# Tuning a nanobody against an ArnR1-like winged helix domain

The target is an ArnR1-like winged helix-turn-helix domain-containing protein from archaea of the TACK group, and the sequence used may represent just one domain of it.

Target sequence: MSVLMDAHLRILRRLERAGPEGVVASELIPDRVAREFVLKYLASKGLIVRRRKFRGERVFITTKGLVLLRDYGDGVT

The binder is a 120-residue nanobody (VHH), numbered sequentially along its chain and not by an antibody scheme.

Starting nanobody: QVQLQESGGGLVQAGGSLRLSCAASGSTFGINTMGWYRQAPGKEREQVAGILLDGSTYYADSVKGRFTISRDNDTVYLQMNSLKPEDTAVYYCAASTADYFAPEEEMDYWGQGTQVTVSS

In silico complex, binder last:
């Protein structure tokens, strides 16, 4: 199943808006258990990159993620 | 390594236009992200626009609708229209191997900058 759920698309759109600043992982998905499941899934599909820094983790949308948003969100932007 | 050379800066009156160019040379294989940053005196450097290999673009809110980033292979351009005195800054070209709009600290290569001055 390669089709994304609405929740995944909302996360990707938020990351798109953040651009080069990314979003702190805990601010993106506050619940630790849900956060790990969702981010591992999105990363496994190549749609995001997780970058760990001294003070936490930031998440960025990849080129593949941006292309996928265009396909799903055609006419939404 | 990779060398970035900006050109196209100068003095222009408010409301005018400029087009910046940045040519990448050297070992440019693997460069995915290119973009423009600017730094005004006494201010922190900020990203203005970015472009990925697939043509995806990012713009800072302050320049949306006025600036257009484009890319032709290893050359990136910034078309700046409706310029304002607030756009006065040194503009830097930057590049990265990242497959996403990378933050400033992850940009691998930087140009020396080109001055843009917008007079009222």
């Amino acid at each position: 199943m390669s089709v994304l759920m609405d929740a995944h698309l909302r996360i990707l759109r938020r990351l798109e808006r953040a651009g080069p600043e990314g979003v702190v992982a805990s601010e993106l998905i506050p619940d630790r258990v849900a956060r790990e499941f969702v981010l591992k899934y999105l990363a496994s599909k190549g749609l995001i990159v997780r970058r760990r820094k001294f003070r936490g983790e930031r998440v960025f949308i990849t080129t593949k993620g941006l292309v996928l948003l265009r396909d799903y969100g055609d006419g939404v932007t | 390594q990779v060398q970035l050379q900006e050109s196209g800066g100068g003095l222009v009156q408010a409301g005018g236009s400029l087009r910046l160019s940045c040519a990448a040379s050297g070992s440019t294989f693997g460069i995915n992200t290119m973009g423009w940053y600017r730094q005004a005196p006494g201010k922190e450097r900020e990203q203005v626009a970015g472009i990925l290999l697939d043509g995806s673009t990012y713009y800072a809110d302050s320049v949306k609708g006025r600036f257009t980033i484009s890319r032709d292979n290893d050359t990136v351009y910034l078309q700046m229209n409706s310029l304002k005195p607030e756009d006065t800054a040194v503009y830097y070209c930057a590049a990265s191997t990242a497959d996403y709009f990378a933050p400033e600290e992850e940009m691998d290569y930087w140009g020396q900058g080109t001055q843009v001055t917008v007079s009222s």

The site on the target spans a loop containing Gly19 and Pro20, a strand surface bearing Val49, Arg51 and Phe60 with Lys53 nearby, and a helix carrying Thr63, Leu66 and Arg70. The nanobody meets it mainly through its CDR2 and CDR3 loops.

All structures and binding changes here are computed, and none has been checked by measurement. Each variant adds one mutation to the current lead, the best design so far, and is compared with it.

## 1. Glu106 to Met

In the starting nanobody, Glu106 of CDR3 forms a salt bridge with the target's Arg51. With Met here, the binder appears in the prediction to bind less tightly, so the lead is unchanged.

The variant has no reliable modelled pose. Met is long and flexible but uncharged, so losing the ion pair is the likely cost.

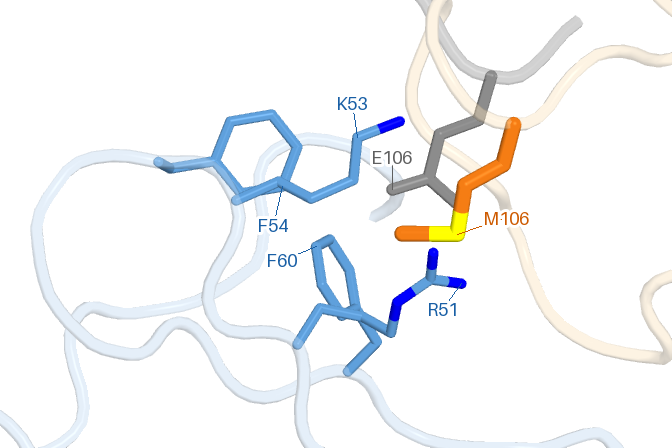
Glu106 to Met near Arg51, Lys53 and Phe60, with the old side chain gray, the new one orange and target residues blue. Throughout, dashed lines are the polar contacts of just the one model drawn; the text follows the consensus of the predictions, so the two can differ.

## 2. Pro103 to Glu

Pro103, also in CDR3, rests against the target's Phe60. The sequence containing Glu is predicted to bind far more loosely and is dropped.

No dependable placement on the target emerges. Proline restricts the backbone and offers a nonpolar ring to an aromatic neighbor, and Glu probably gives up both advantages.

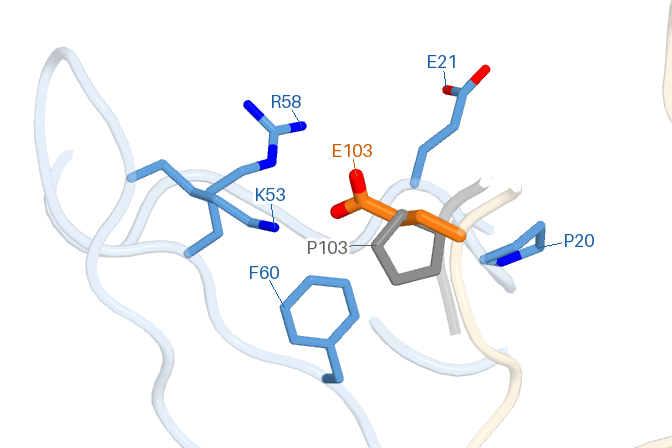
Pro103 to Glu, with the target's Pro20, Lys53, Arg58 and Phe60.

## 3. Tyr100 to Ile

The binder's Tyr100, in CDR3, lies against Val49 and Phe60 of the target and hydrogen bonds to Arg51. Carrying Ile instead, the binder is expected to attach much less firmly.

Its position on the target becomes uncertain. Ile is hydrophobic but has neither a flat ring nor a hydroxyl, which suggests that nonpolar character alone is insufficient.

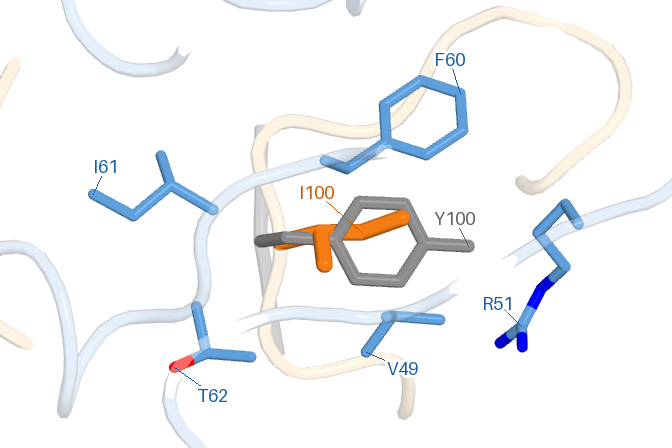
Tyr100 to Ile, with the target's Val49, Arg51 and Phe60.

## 4. Tyr100 to Trp

Trp puts a larger aromatic group where Tyr100 meets the same three target residues. In this binder, the mutation sharply reduces predicted binding.

Again the complex cannot be modelled with confidence. The indole may be too wide, and its NH cannot occupy the position of the tyrosine hydroxyl.

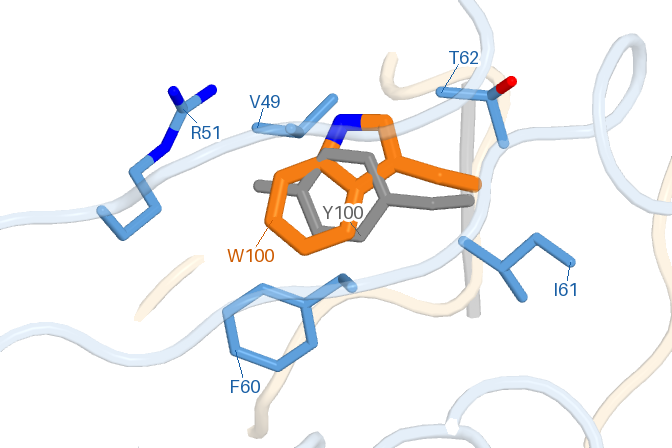
Tyr100 to Trp beside Val49, Arg51 and Phe60 of the target.

## 5. Tyr100 to Ser

Ser retains a hydroxyl but removes the ring that covers the target's Val49 and Phe60. Built from the current lead, this variant is computed to be the far weaker binder, and Tyr100 stays.

It too lacks a trustworthy pose. Ser is probably too short to reach Arg51. Together, the three substitutions suggest that this spot needs tyrosine's particular combination of shape, reach and polarity.

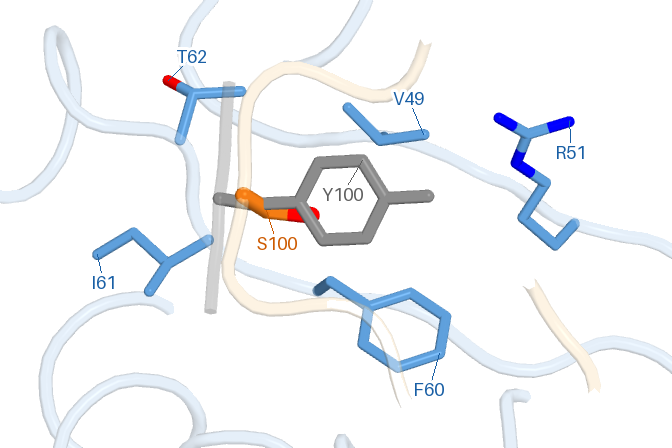
Tyr100 to Ser, shown with target residues Val49, Arg51 and Phe60.

## 6. Asp99 to Thr

Asp99 in CDR3 makes a backbone-to-backbone hydrogen bond with the target's Thr63. With Thr at position 99, the modelled binder appears to bind much less tightly, and the mutation is discarded.

No convincing pose is found. A side chain can matter even when the contact uses the main chain: Thr branches at its beta carbon and may disfavor the loop shape that this bond requires.

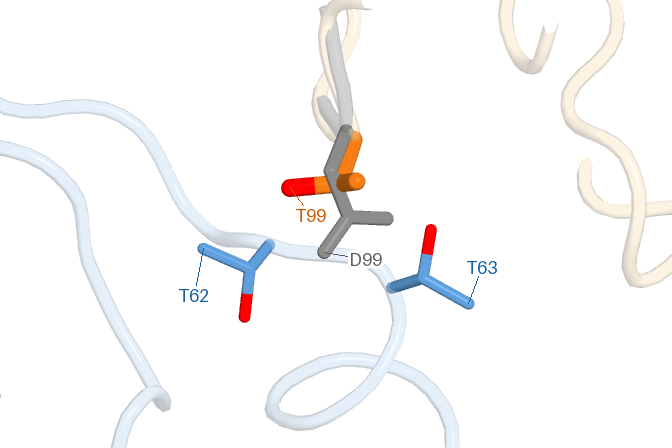
Asp99 to Thr near the target's Thr62 and Thr63.

## 7. Tyr58 to Trp

In CDR2, Tyr58 lies over the target's Gly19 and Pro20. The sequence containing Trp is predicted to bind far more tightly and becomes the current lead.

Trp58 keeps both contacts and adds a hydrogen bond to the backbone of the target's Arg17. The binder's Phe101 now touches Gly19 as well. Glycine leaves the loop's backbone exposed, which plausibly suits a broad ring with an NH to donate to a carbonyl.

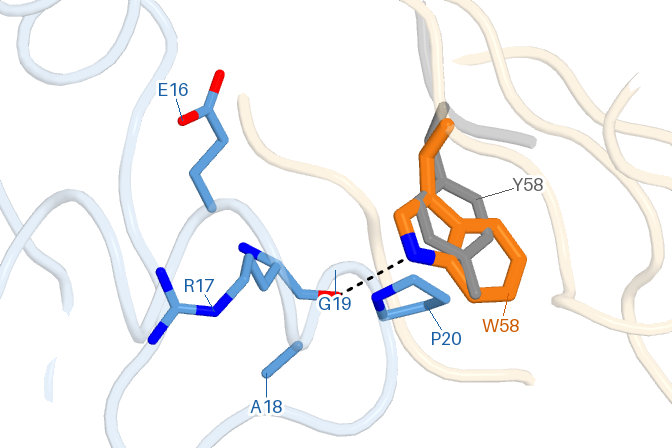
Tyr58 to Trp, with target residues Arg17, Gly19 and Pro20.

## 8. Phe101 to Leu

Phe101 of CDR3 contacts Gly19, Pro20 and Leu66 on the target. Carrying Leu, the binder is expected to attach far less firmly, so Phe is retained.

Leu101 reaches only Pro20. The smaller, nonplanar side chain seems unable to span the gap between the target's loop and helix.

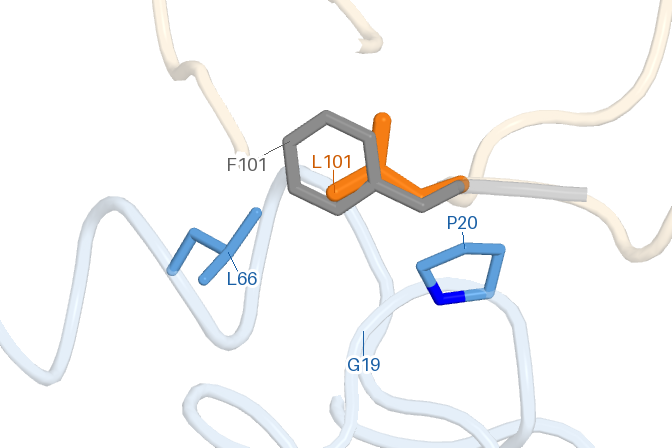
Phe101 to Leu, with the target's Gly19, Pro20 and Leu66.

## 9. Asp54 to Ile

In the current lead, Asp54 of CDR2 touches the target's Thr63 and forms a salt bridge with Arg70. Ile leaves predicted binding essentially unaltered and is not adopted.

Ile54 keeps the Thr63 contact but loses the bridge. That ion pair may contribute little, or nonpolar packing may compensate for it.

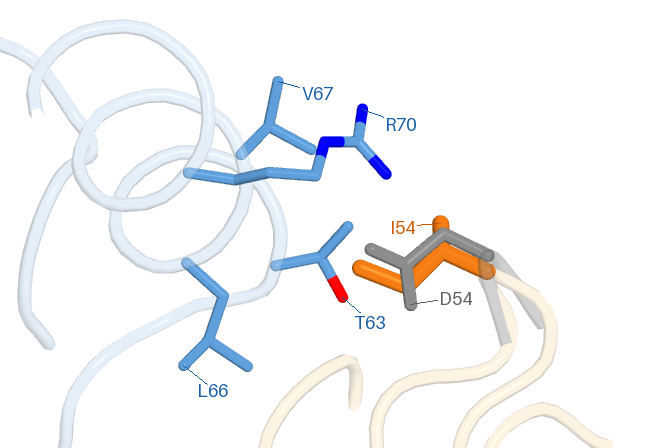
Asp54 to Ile near Thr63, Leu66, Val67 and Arg70 of the target.

## 10. Thr33 to Asn

Thr33 sits in CDR1 and has no consistent contact with the target. The Asn variant is computed to be the stronger binder and takes over as the current lead, keeping Trp58.

Asn33 makes no lasting target contact either, so the contacts do not explain the gain. An indirect effect on neighboring binder loops is possible.

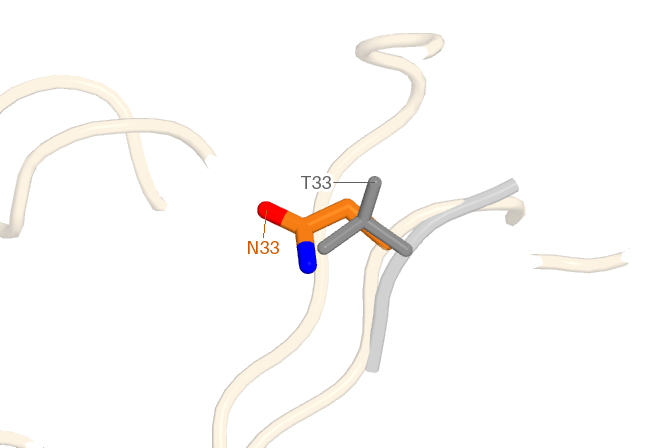
Thr33 to Asn, with no target residue close enough to be drawn.

## 11. Glu105 to Asp

Glu105 in CDR3 paired with the target's Lys53 in the starting design, but in the current lead its salt bridge is to Arg55. With Asp, the binder appears to bind more tightly in the prediction. The mutation joins Trp58 and Asn33 in the lead.

Asp105 pairs with Lys53. Being one methylene shorter, it may hold the same charge in a better position, with less flexibility to lose on binding.

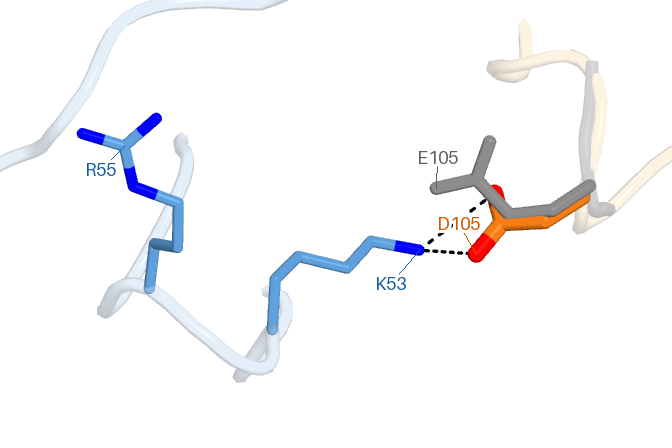
Glu105 to Asp, with the target's Lys53 and Arg55.

## 12. Phe101 to Ala

Ala removes the ring with which Phe101 touches the target's Gly19, Pro20 and Leu66. The resulting sequence is predicted to bind much more loosely and is set aside.

Ala101 still meets Gly19 and Pro20 but misses Leu66, as Leu did. The binder's Trp58 also loses its hydrogen bond to Arg17, suggesting that the phenyl ring helps seat the surrounding interface.

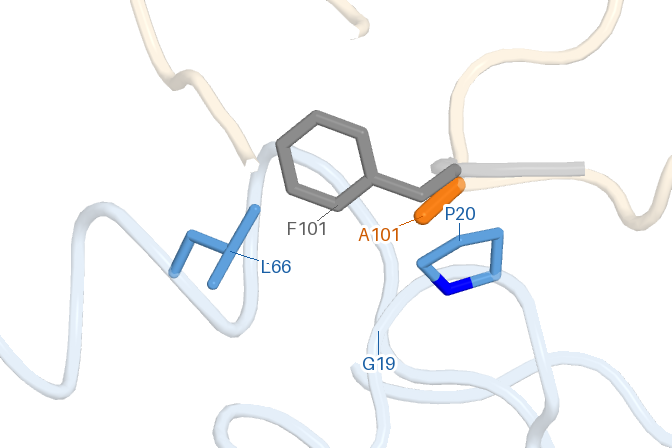
Phe101 to Ala beside target residues Gly19, Pro20 and Leu66.

## 13. Asp105 to Ala

The lead's Asp105 forms a salt bridge with the target's Lys53. Carrying Ala, the binder is expected to attach less firmly, so Asp stays.

Ala105 only grazes Lys53, and the binder's Glu106 loses its own bridge to that lysine. The two acids may work together to hold Lys53 in place.

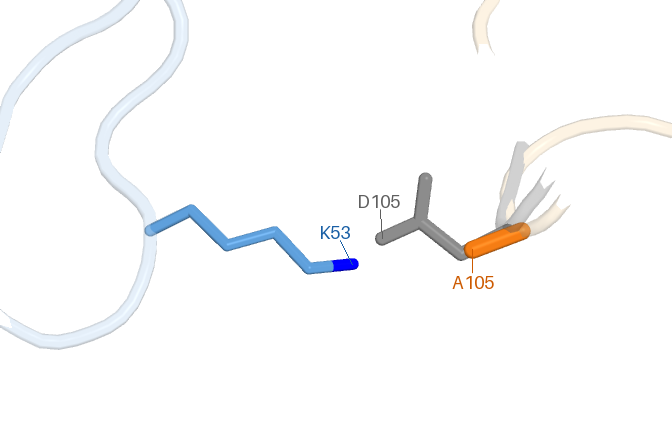
Asp105 to Ala, with the target's Lys53.

## 14. Pro103 to Val

Val places a similarly sized nonpolar side chain where Pro103 meets the target's Phe60. In this binder, it greatly reduces computed binding and is not kept.

The Phe60 contact survives, but the hydrogen bond from the binder's Trp58 to Arg17 disappears. Proline's backbone constraint may therefore help position the whole nanobody.

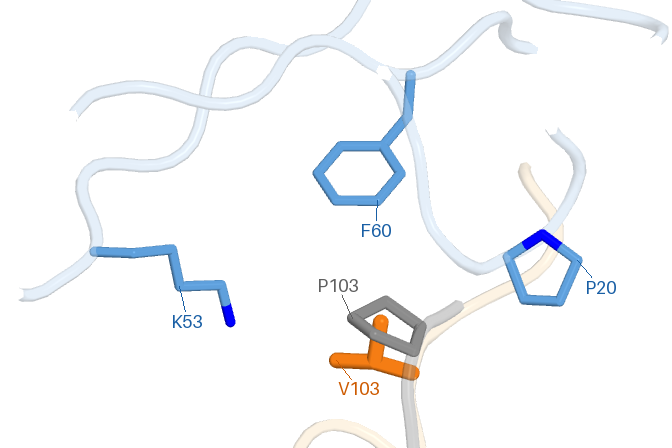
Pro103 to Val near the target's Pro20, Lys53 and Phe60.

## 15. Phe101 to Asp

This mutation puts a charge where Phe101 lies against the target's Gly19, Pro20 and Leu66. Compared with the current lead, the variant is predicted to be the much weaker binder and is discarded.

It yields no reliable pose. Asp lacks the ring's reach, and desolvating a carboxylate against this nonpolar patch is probably costly.

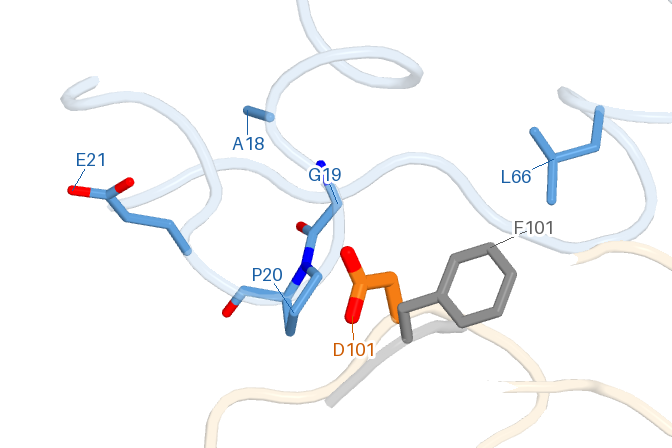
Phe101 to Asp, with the variant laid onto the earlier design's pose near the target's Gly19, Pro20 and Leu66.

## 16. Pro103 to Ile

Ile offers more nonpolar surface than Pro103 presents to the target's Phe60. With it, the modelled binder appears to bind far less tightly, and Pro remains.

Ile103 touches both Phe60 and Lys53. Elsewhere, however, the binder's Trp58 loses its bond to Arg17 and Phe101 loses contact with Gly19. As with Glu and Val, the likely problem is the missing proline constraint, which an extra local contact does not repair.

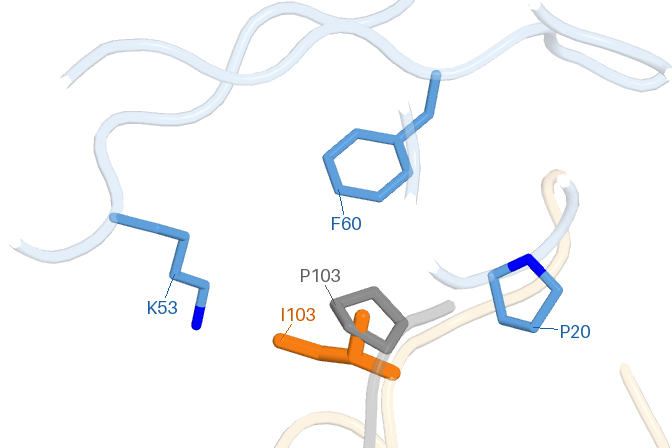
Pro103 to Ile, shown with Pro20, Lys53 and Phe60 of the target.

## 17. Asp99 to Asn

The lead's Asp99 uses its backbone to hydrogen bond with the target's Thr63, including a bond to that residue's main chain. The sequence containing Asn is predicted to bind about as tightly, so the lead is unchanged.

Asn99 preserves this bonding and also touches the target's Thr62. Since Asn resembles Asp in shape while Thr does not, geometry seems to matter more than charge here.

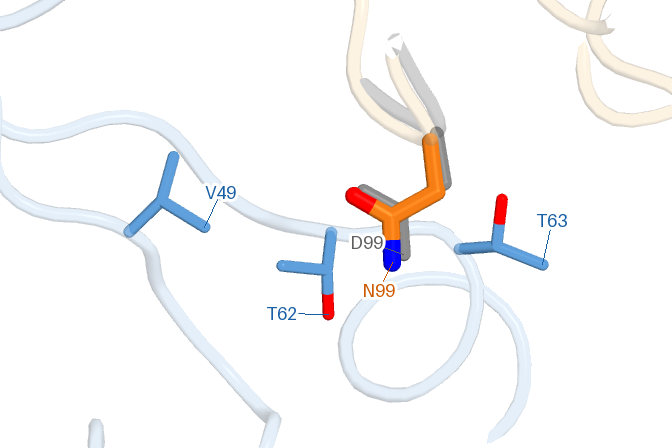
Asp99 to Asn, with the target's Val49, Thr62 and Thr63.

## The final design

The best design is variant 11, combining Tyr58 to Trp, Thr33 to Asn and Glu105 to Asp. It is predicted to bind far more strongly than the starting nanobody, and its interface is modelled with confidence.

Final nanobody: QVQLQESGGGLVQAGGSLRLSCAASGSTFGINNMGWYRQAPGKEREQVAGILLDGSTWYADSVKGRFTISRDNDTVYLQMNSLKPEDTAVYYCAASTADYFAPEDEMDYWGQGTQVTVSS

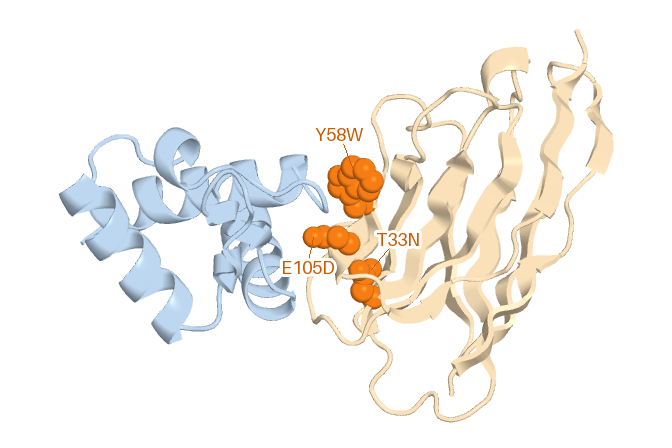
The final complex, with the target pale blue, the binder pale orange and the side chains that differ from the start as orange spheres.

## What this target wants from a binder

The predictions favor three aromatic binder residues, each matched to its own patch of the target. Trp58 covers Gly19 and Pro20 and bonds to the Arg17 backbone, Phe101 links that loop to Leu66, and Tyr100 lies on Val49 and Phe60 while bonding to Arg51.

They also favor acids facing the target's Lys53 and Arg51, specifically Asp at binder position 105 and Glu at 106. Charge appears less important at position 54, where Ile does about as well as Asp. CDR3 shape seems to depend on Pro103 and on Asp or Asn at 99, while Asn33 helps for reasons that remain unclear.

The changes to avoid, by these predictions, are replacing Tyr100 or Pro103, shrinking or charging Phe101, putting beta-branched Thr at 99, and removing the negative charge at 105 or 106.